User: A leucine on one of the target's helices lies in the middle of the site I am looking at. The target is a nuclear transport factor 2 family protein from a Chloroflexia bacterium, and the design is a 94-residue minibinder. How do they meet?

Target: MAALNPSDVARAWWRAIDRADFDAAILLMAPETVIDWPLSNERMASPEMWKEVNAHYPGRWSASVRSVVAEDTSVVTRTDVSDGSITVLAISFFTVENGLITNLIEYWPEPYAPPAGRSQWTVPISPIPAD

Starting design: DSSSKFNLKKAERIAKYIQRLLEGGMSEDDYEFLKIVYRILKVALEEIEEESSNSDNPDDPDTKRNMRIIELFMEVIKEMIDEYEEEQEEERRR

Co-folded model of the target and the binder:
């Protein structure tokens, strides 16, 4: 029987989100899991609250995992989340114990224009994101 | 550590998911997902069995009931997985 890696759990969680199947996603979370969104200063105190937030979010969003880094119980994912018009980045820090997500801290950074005065030392990142 | 213990809320989530698939059918994504859920339940069962064997109260009725509930979910999920695999094998032969 193959071992259940924490990275497999995180990938399965994102696959469920990609399908907009939030009921499936919370099957992978311990009932007492807290989900924090620090950049908006929001805490969802349970998977059910997380499900309600996502189920009531406007639009249809797909998710594609760009990279996964995992060590022991810690998993970090970078995931492209898109509604077909825009793509945003999620940077998610999971604690996974015994096959279940027990904690999640997730950053949703907003793009911004570069400040003036430094463009002589930069070039644009590729139009197709590479990691 | 105790965050992984089986409880009523987890059982309700699993039962609802199973019911939805039985009523509405399974996609390949659901099939792959059920295999993960099966592994999670197996780990949970092994942990409860280990804790029970080391406990001062190894015959606790609540623990035995939870173990039996997990076993039943695993049996149903295994049947769903097996049926899906059989259907896919039949489709390949045609």
């Amino acid at each position: 029987m193959a071992a259940l890696n924490p990275s497999d759990v995180a990938r399965a969680w994102w696959r469920a989100i990609d399908r907009a199947d939030f009921d499936a996603a919370i099957l992978l979370m311990a009932p007492e899991t807290v989900i924090d969104w620090p950049l908006s200063n929001e805490r969802m105190a349970s998977p059910e609250m997380w499900k309600e937030v996502n189920a009531h979010y406007p639009g249809r969003w797909s998710a594609s995992v760009r990279s996964v880094v995992a060590e022991d119980t810690s998993v970090v994912t970078r995931t492209d989340v898109s509604d077909g018009s825009i793509t945003v980045l999620a940077i998610s820090f999971f604690t996974v114990e015994n096959g279940l997500i027990t904690n999640l801290i997730e950053y949703w950074p907003e793009p911004y224009a570069p400040p003036a005065g430094r463009s002589q030392w930069t070039v644009p990142i590729s139009p197709i994101p590479a990691d | 550590d105790s965050s992984s213990k089986f409880n009523l809320k987890k059982a309700e989530r699993i039962a609802k998911y199973i019911q939805r698939l039985l009523e509405g059918g399974m996609s390949e994504d659901d099939y792959e997902f059920l295999k993960i859920v099966y592994r999670i339940l197996k780990v949970a069962l092994e942990e409860i069995e280990e804790e029970s064997s080391n406990s001062d109260n190894p015959d606790d009725p609540d623990t035995k009931r939870n173990m039996r509930i997990i076993e039943l979910f695993m049996e149903v999920i295994k049947e769903m997985i097996d049926e899906y695999e059989e259907e896919q094998e039949e489709e390949r032969r045609r």

Model: The structures here are computer models, and every binding effect is predicted from them rather than measured. That leucine, target L27, lies against Y17 on the binder's first helix and F33 on its second. Charged target residues such as D21 and E48 border the site.

User: With the start as our working design, is R13Y better, worse or the same for binding?

Model: Worse, by prediction. In helix 1, binder R13 hydrogen-bonds to the backbone of target I26 and M29 and forms a salt bridge with E48. Tyrosine lacks that charge, though the variant cannot be placed reliably enough to read its contacts.

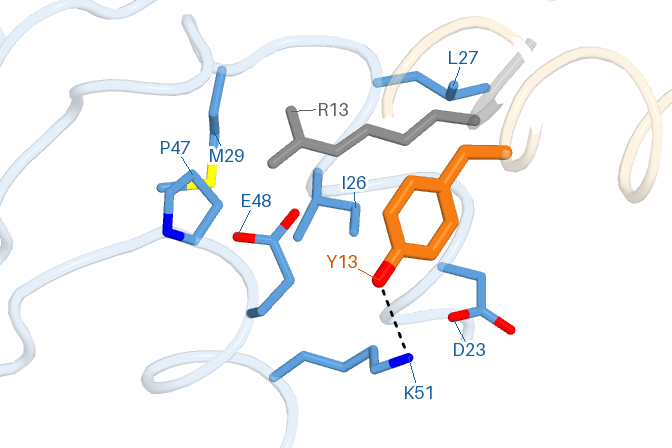
R13Y near target I26, M29 and E48, with the old side chain gray, the new one orange and target residues blue. Throughout, dashed lines are the polar contacts of just the one model drawn; the description keeps to bonds found in a majority of the models.

User: Does Y17W make it a weaker binder?

Model: Yes, it is predicted to be far weaker. Binder Y17 rests on target A24 and L27. The tryptophan variant has no trustworthy bound model, so crowding by the larger ring is only a possibility.

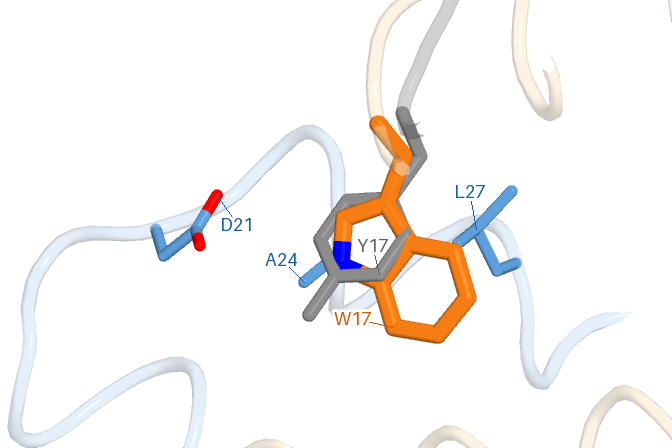
Y17W beside target D21, A24 and L27.

User: In which direction does R20G push binding?

Model: Sharply downward in the prediction. Binder R20, in helix 1, forms a salt bridge with target D21. The variant's placement is uncertain, but glycine cannot pair charges and may also loosen the helix.

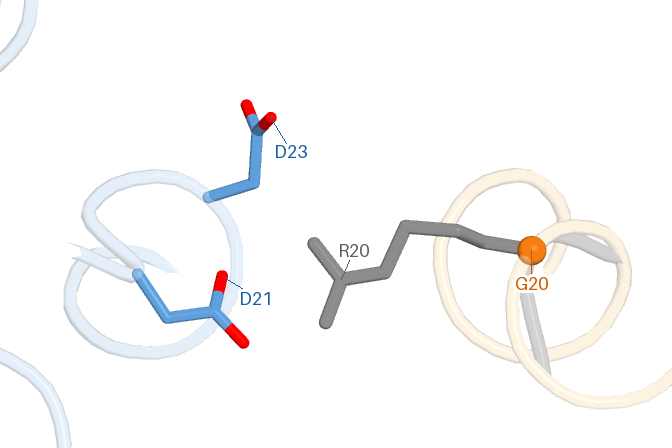
R20G laid onto the earlier design's pose, with target D21 and D23.

User: True or false: F33H would boost affinity.

Model: True, predicted affinity rises greatly, and F33H enters the working design. Histidine keeps the phenylalanine's contacts with target A24 and L28, gives up L27 and hydrogen-bonds to the A24 backbone. A ring that both packs and bonds probably suits this spot. Elsewhere, binder K5, N7 and K10 gain contacts with target L100, P31 and M29 respectively, while binder R13 loses its bond to target I26.

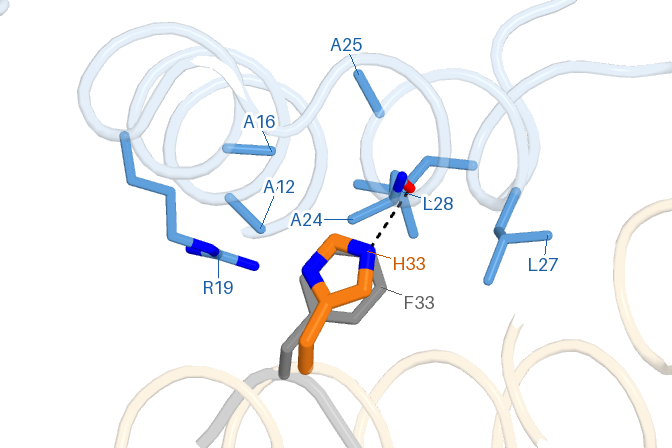
F33H among target A24, L27 and L28.

User: Is K10L predicted to strengthen or weaken binding?

Model: Predicted to strengthen it, so it is kept. In helix 1, binder K10 bonds to the backbone of target L27 and M29, which leucine only grazes. However, binder R13 regains its bonds to target I26 and M29, suggesting that the lysine competes for that stretch of backbone.

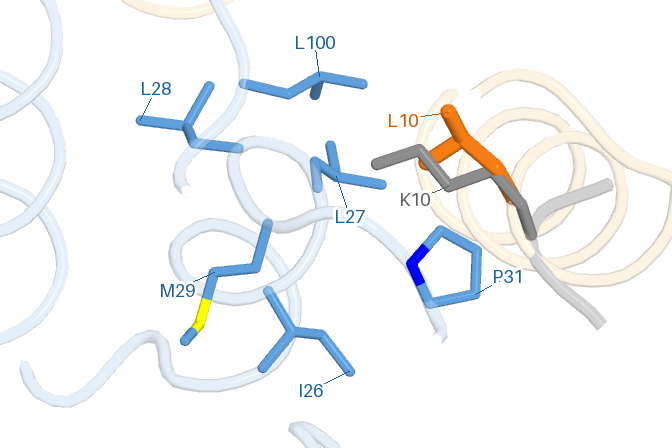
K10L near target L27, M29, P31 and L100.

User: Is K5Y better, worse or the same as the working design?

Model: About the same in the model, so it is not kept. In this binder loop, tyrosine retains the packing on target A30, L100 and T102 and trades a salt bridge with E97 for a hydrogen bond, apparently an even exchange.

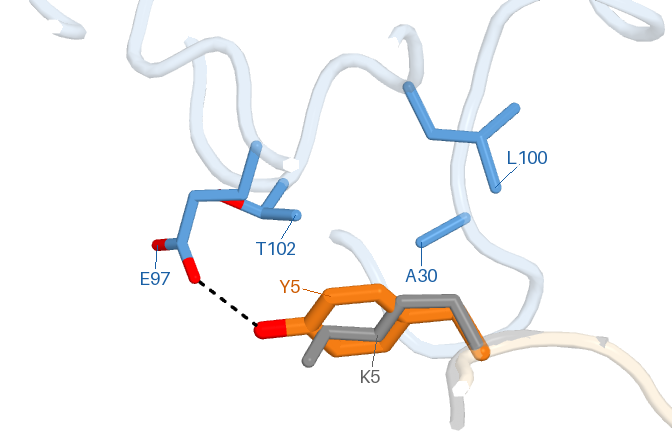
K5Y with target A30, E97, L100 and T102.

User: Does A44Q+F73L weaken binding?

Model: No, predicted binding is stronger, and both mutations carry forward. In helix 2, binder A44 has no lasting contact, whereas the longer glutamine bonds to the backbone of target N98 and lies against L100. Binder position 73, in helix 3, has no stable contact either way. Glutamine offers the visible explanation, but this step cannot divide the credit.

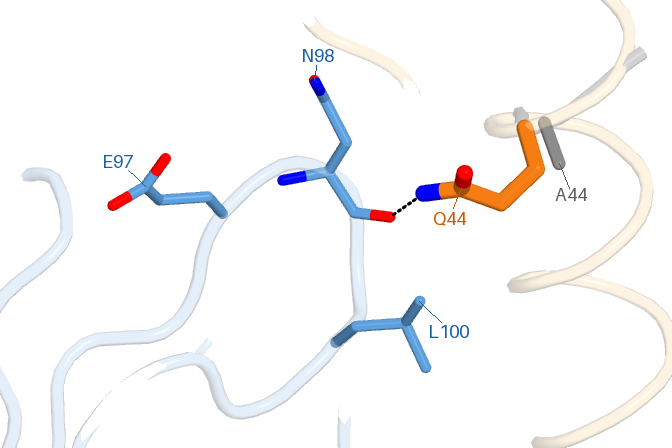
A44Q beside target E97, N98 and L100.

User: Which way does R39Y+E47Q move binding?

Model: Nowhere much; predicted binding stays put. Both positions are in helix 2. Tyrosine loses the arginine's bond to the backbone of target A3 but packs against A3 and L4, while glutamine only brushes target N98, where the glutamate rests. Neither is kept.

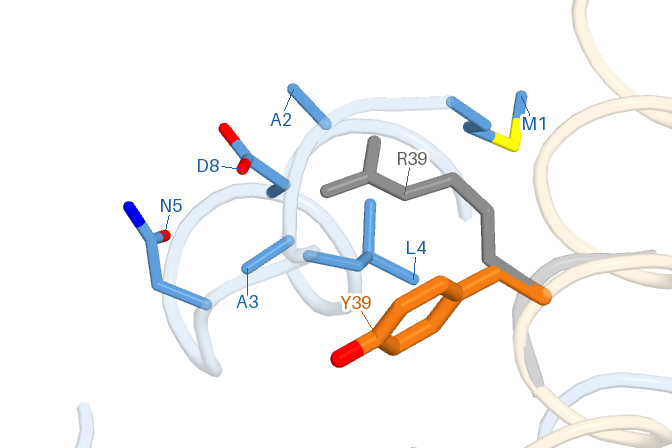
R39Y near target A3, L4 and D8.

User: True or false: R20L+D29E would raise affinity.

Model: False; computed affinity falls, and the pair is dropped. Leucine gives up the salt bridge to target D21 and scarcely reaches D23. Binder position 29, in helix 2, touches target R19 with either acid, so the lost bridge is the likelier cause, though this step does not isolate it.

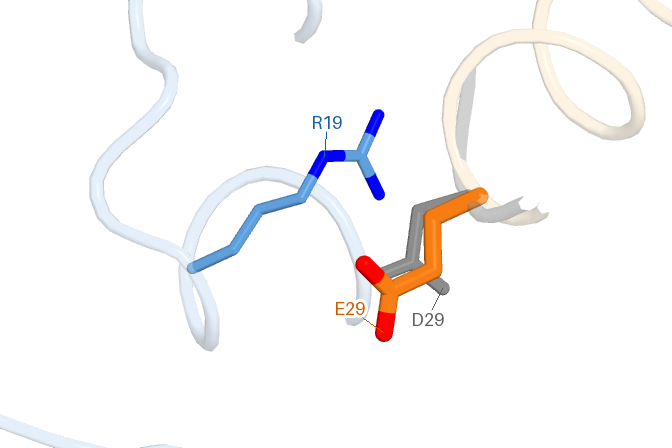
D29E beside target R19.

User: Should S3E+E47R strengthen or weaken binding?

Model: Neither; predicted binding is about level, so the working design stands. In the binder's loop, S3E loses a backbone hydrogen bond to target N98 and only skims A30, E32 and T102. Binder R47 lies on target N98 as the glutamate does. A salt bridge appears between binder R39 and target D8, without net benefit.

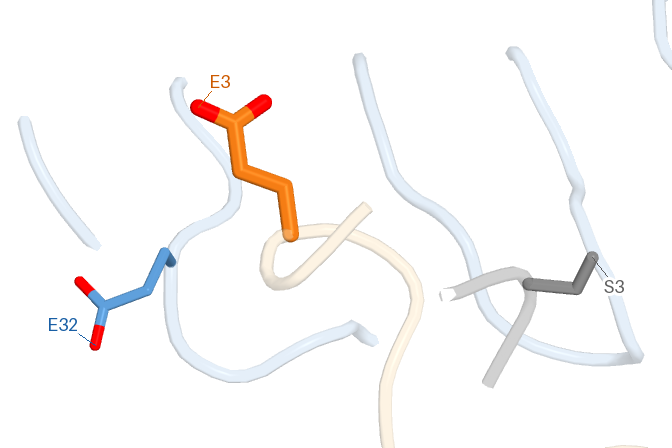
S3E near target E32, with the old binder laid onto the new pose.

User: Is D30E+R39S better, worse or the same?

Model: Much the same by prediction, and not adopted. In helix 2, D30E leaves a negative charge near target D21, so any repulsion presumably persists. Serine still touches target L4 but loses the bond to A3.

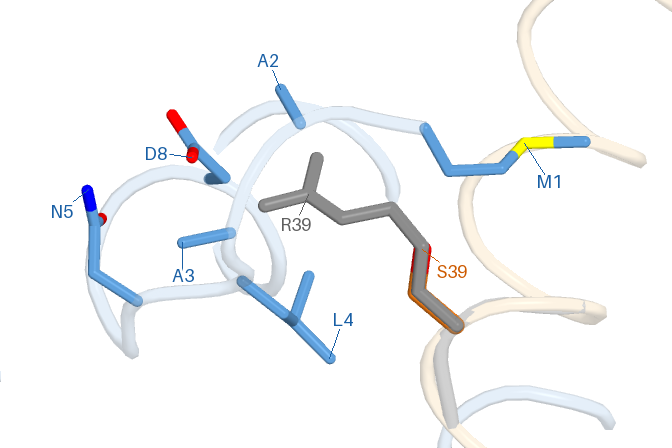
R39S near target A3, L4 and D8.

User: Does K5Y weaken binding on the present working design?

Model: Not weaker, just about equivalent in the model, and again left out. Binder K5 now touches target A30 and T102 without a salt bridge to E97. Tyrosine keeps both contacts and adds a hydrogen bond to target E97. The contacts do not explain why that brings no gain.

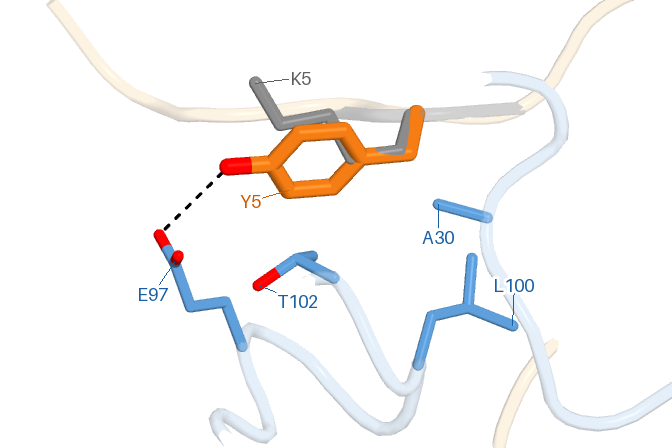
K5Y beside target A30, E97 and T102.

User: In which direction does S3F+L10M push binding?

Model: Neither way, as computed, so both are set aside. S3F loses the backbone bond to target N98 and finds no stable partner. Methionine keeps the leucine's contact with target L100 but not those with L27 and P31, which suggests they contribute little.

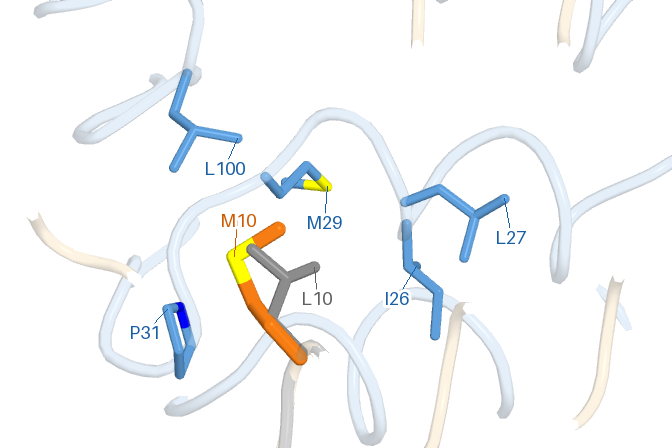
L10M among target L27, P31 and L100.

User: True or false: H33K+I40N would improve affinity.

Model: False; predicted affinity drops steeply. Binder H33 bonds to target A24, and binder I40, also in helix 2, nestles among target L4, L28, G99 and L100. The variant has no dependable placement. Losing the ring, putting a polar group among leucines, or both could be responsible.

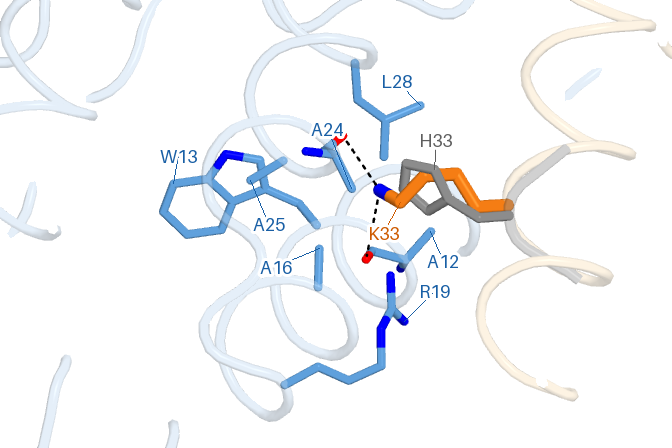
H33K near target A16, A24 and L28.

User: Is R39E expected to strengthen or weaken binding?

Model: Neither; expected binding hardly moves, and the arginine stays. Glutamate loses the bond to target A3 and keeps touching L4. Since tyrosine and serine do likewise, neither that bond nor the positive charge seems essential.

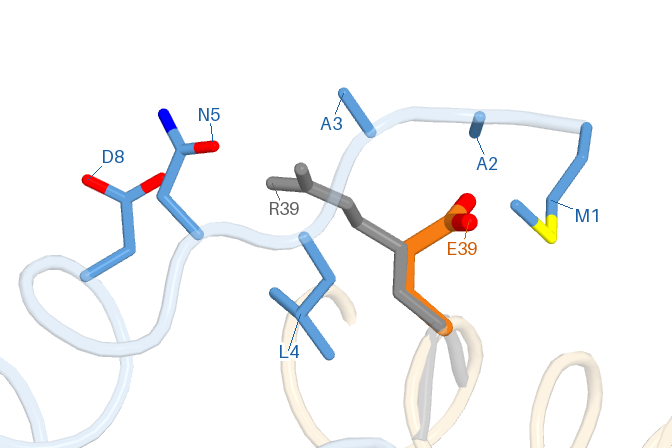
R39E near target A3, L4 and D8.

User: Is H33G+I40F better, worse or the same?

Model: Far worse in the prediction, with no reliable bound arrangement. Glycine removes the ring that sits on target A24 and L28, and phenylalanine may be too bulky for the isoleucine's place among the target's leucines. Either mutation could dominate.

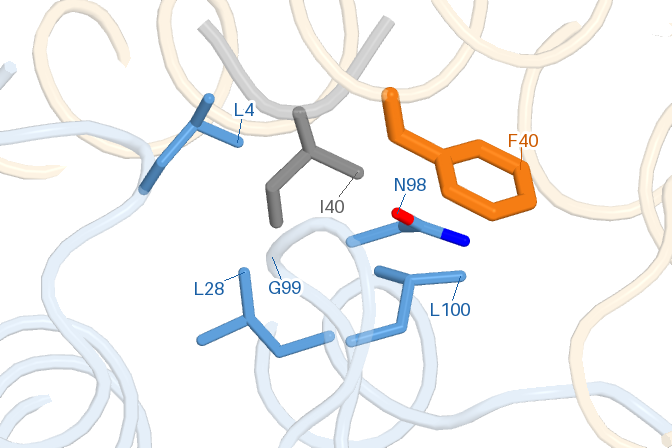
I40F among target L4, L28, G99 and L100.

User: Does R13V make the binder weaker?

Model: Yes, modelled binding is far weaker. Valine touches only target L27, giving up the bonds to I26 and M29, the packing on P47 and the salt bridge to E48. Together with R13Y, this suggests a need for arginine's reach, charge and hydrogen-bond donors.

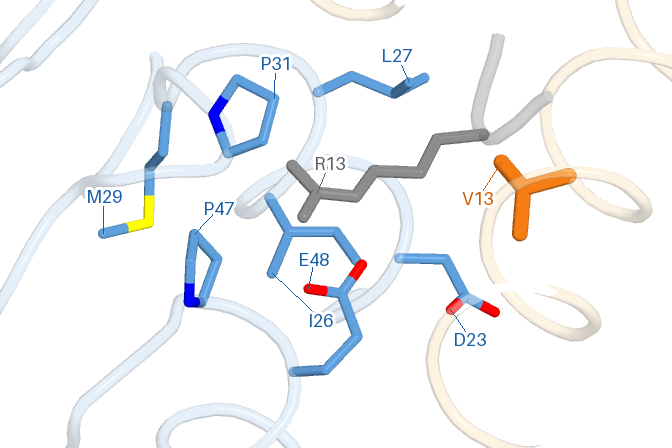
R13V with target I26, L27, M29 and E48.

User: Where does D29E alone take binding?

Model: Nowhere; the prediction is about level, and the aspartate stays. Either acid rests against target R19. That points to R20L as the source of the loss in R20L+D29E.

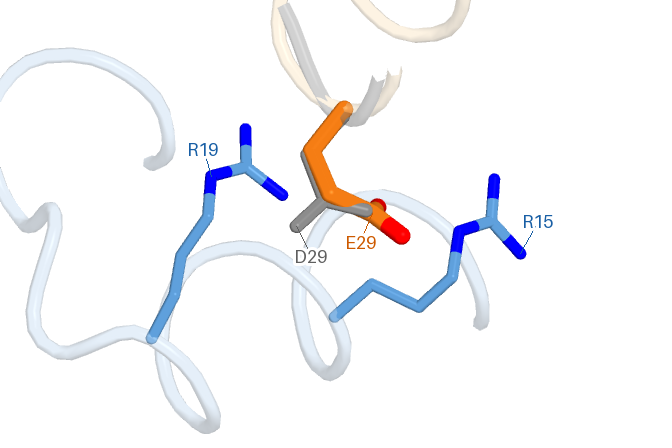
D29E with target R15 and R19.

User: True or false: V43N would boost affinity.

Model: False; predicted affinity stays roughly level, and the valine remains. In helix 2, both side chains lie against target N98, a polar neighbor that apparently accepts either.

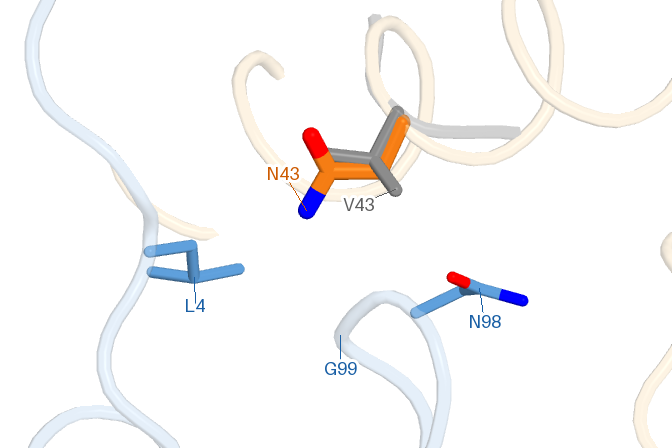
V43N near target L4, N98 and G99.

User: Which design comes out best overall?

Model: The one carrying K10L+F33H+A44Q+F73L. It is predicted to bind far better than the start, and its interface is modelled with confidence.

Final design: DSSSKFNLKLAERIAKYIQRLLEGGMSEDDYEHLKIVYRILKVQLEEIEEESSNSDNPDDPDTKRNMRIIELLMEVIKEMIDEYEEEQEEERRR

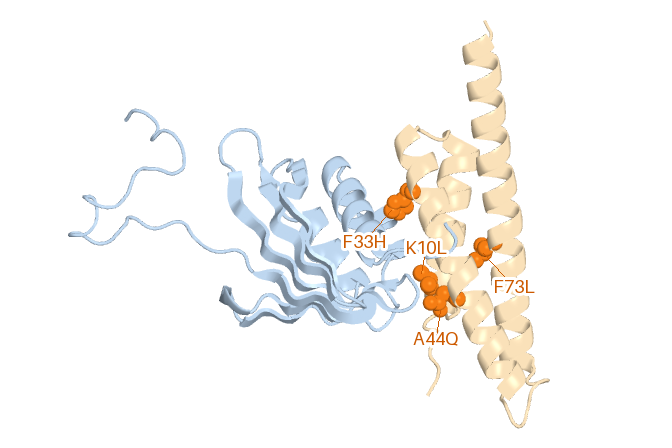
The final complex, with the target pale blue, the binder pale orange and side chains that differ from the start as orange spheres.

User: What does this target want from a binder?

Model: The predictions favor close packing on the target's leucines, combined with hydrogen bonds to its exposed backbone. On binder helix 1, that means arginine at 13 for target I26, M29 and E48, arginine at 20 for target D21, and tyrosine rather than tryptophan at 17. Binder position 10 does better with leucine than with lysine, and methionine seems tolerated.

On binder helix 2, they favor histidine at 33 to pack and bond at target A24, and isoleucine at 40 among target L4, L28 and L100. Glutamine at binder 44 reaches the backbone of target N98, though its benefit is seen only together with F73L.

Binder positions 3, 5, 29, 30, 39, 43 and 47 accept the mutations tried without clear gain. The predictions argue against stripping the arginine from binder 13 or 20, enlarging the ring at 17, or replacing binder H33 and I40 together.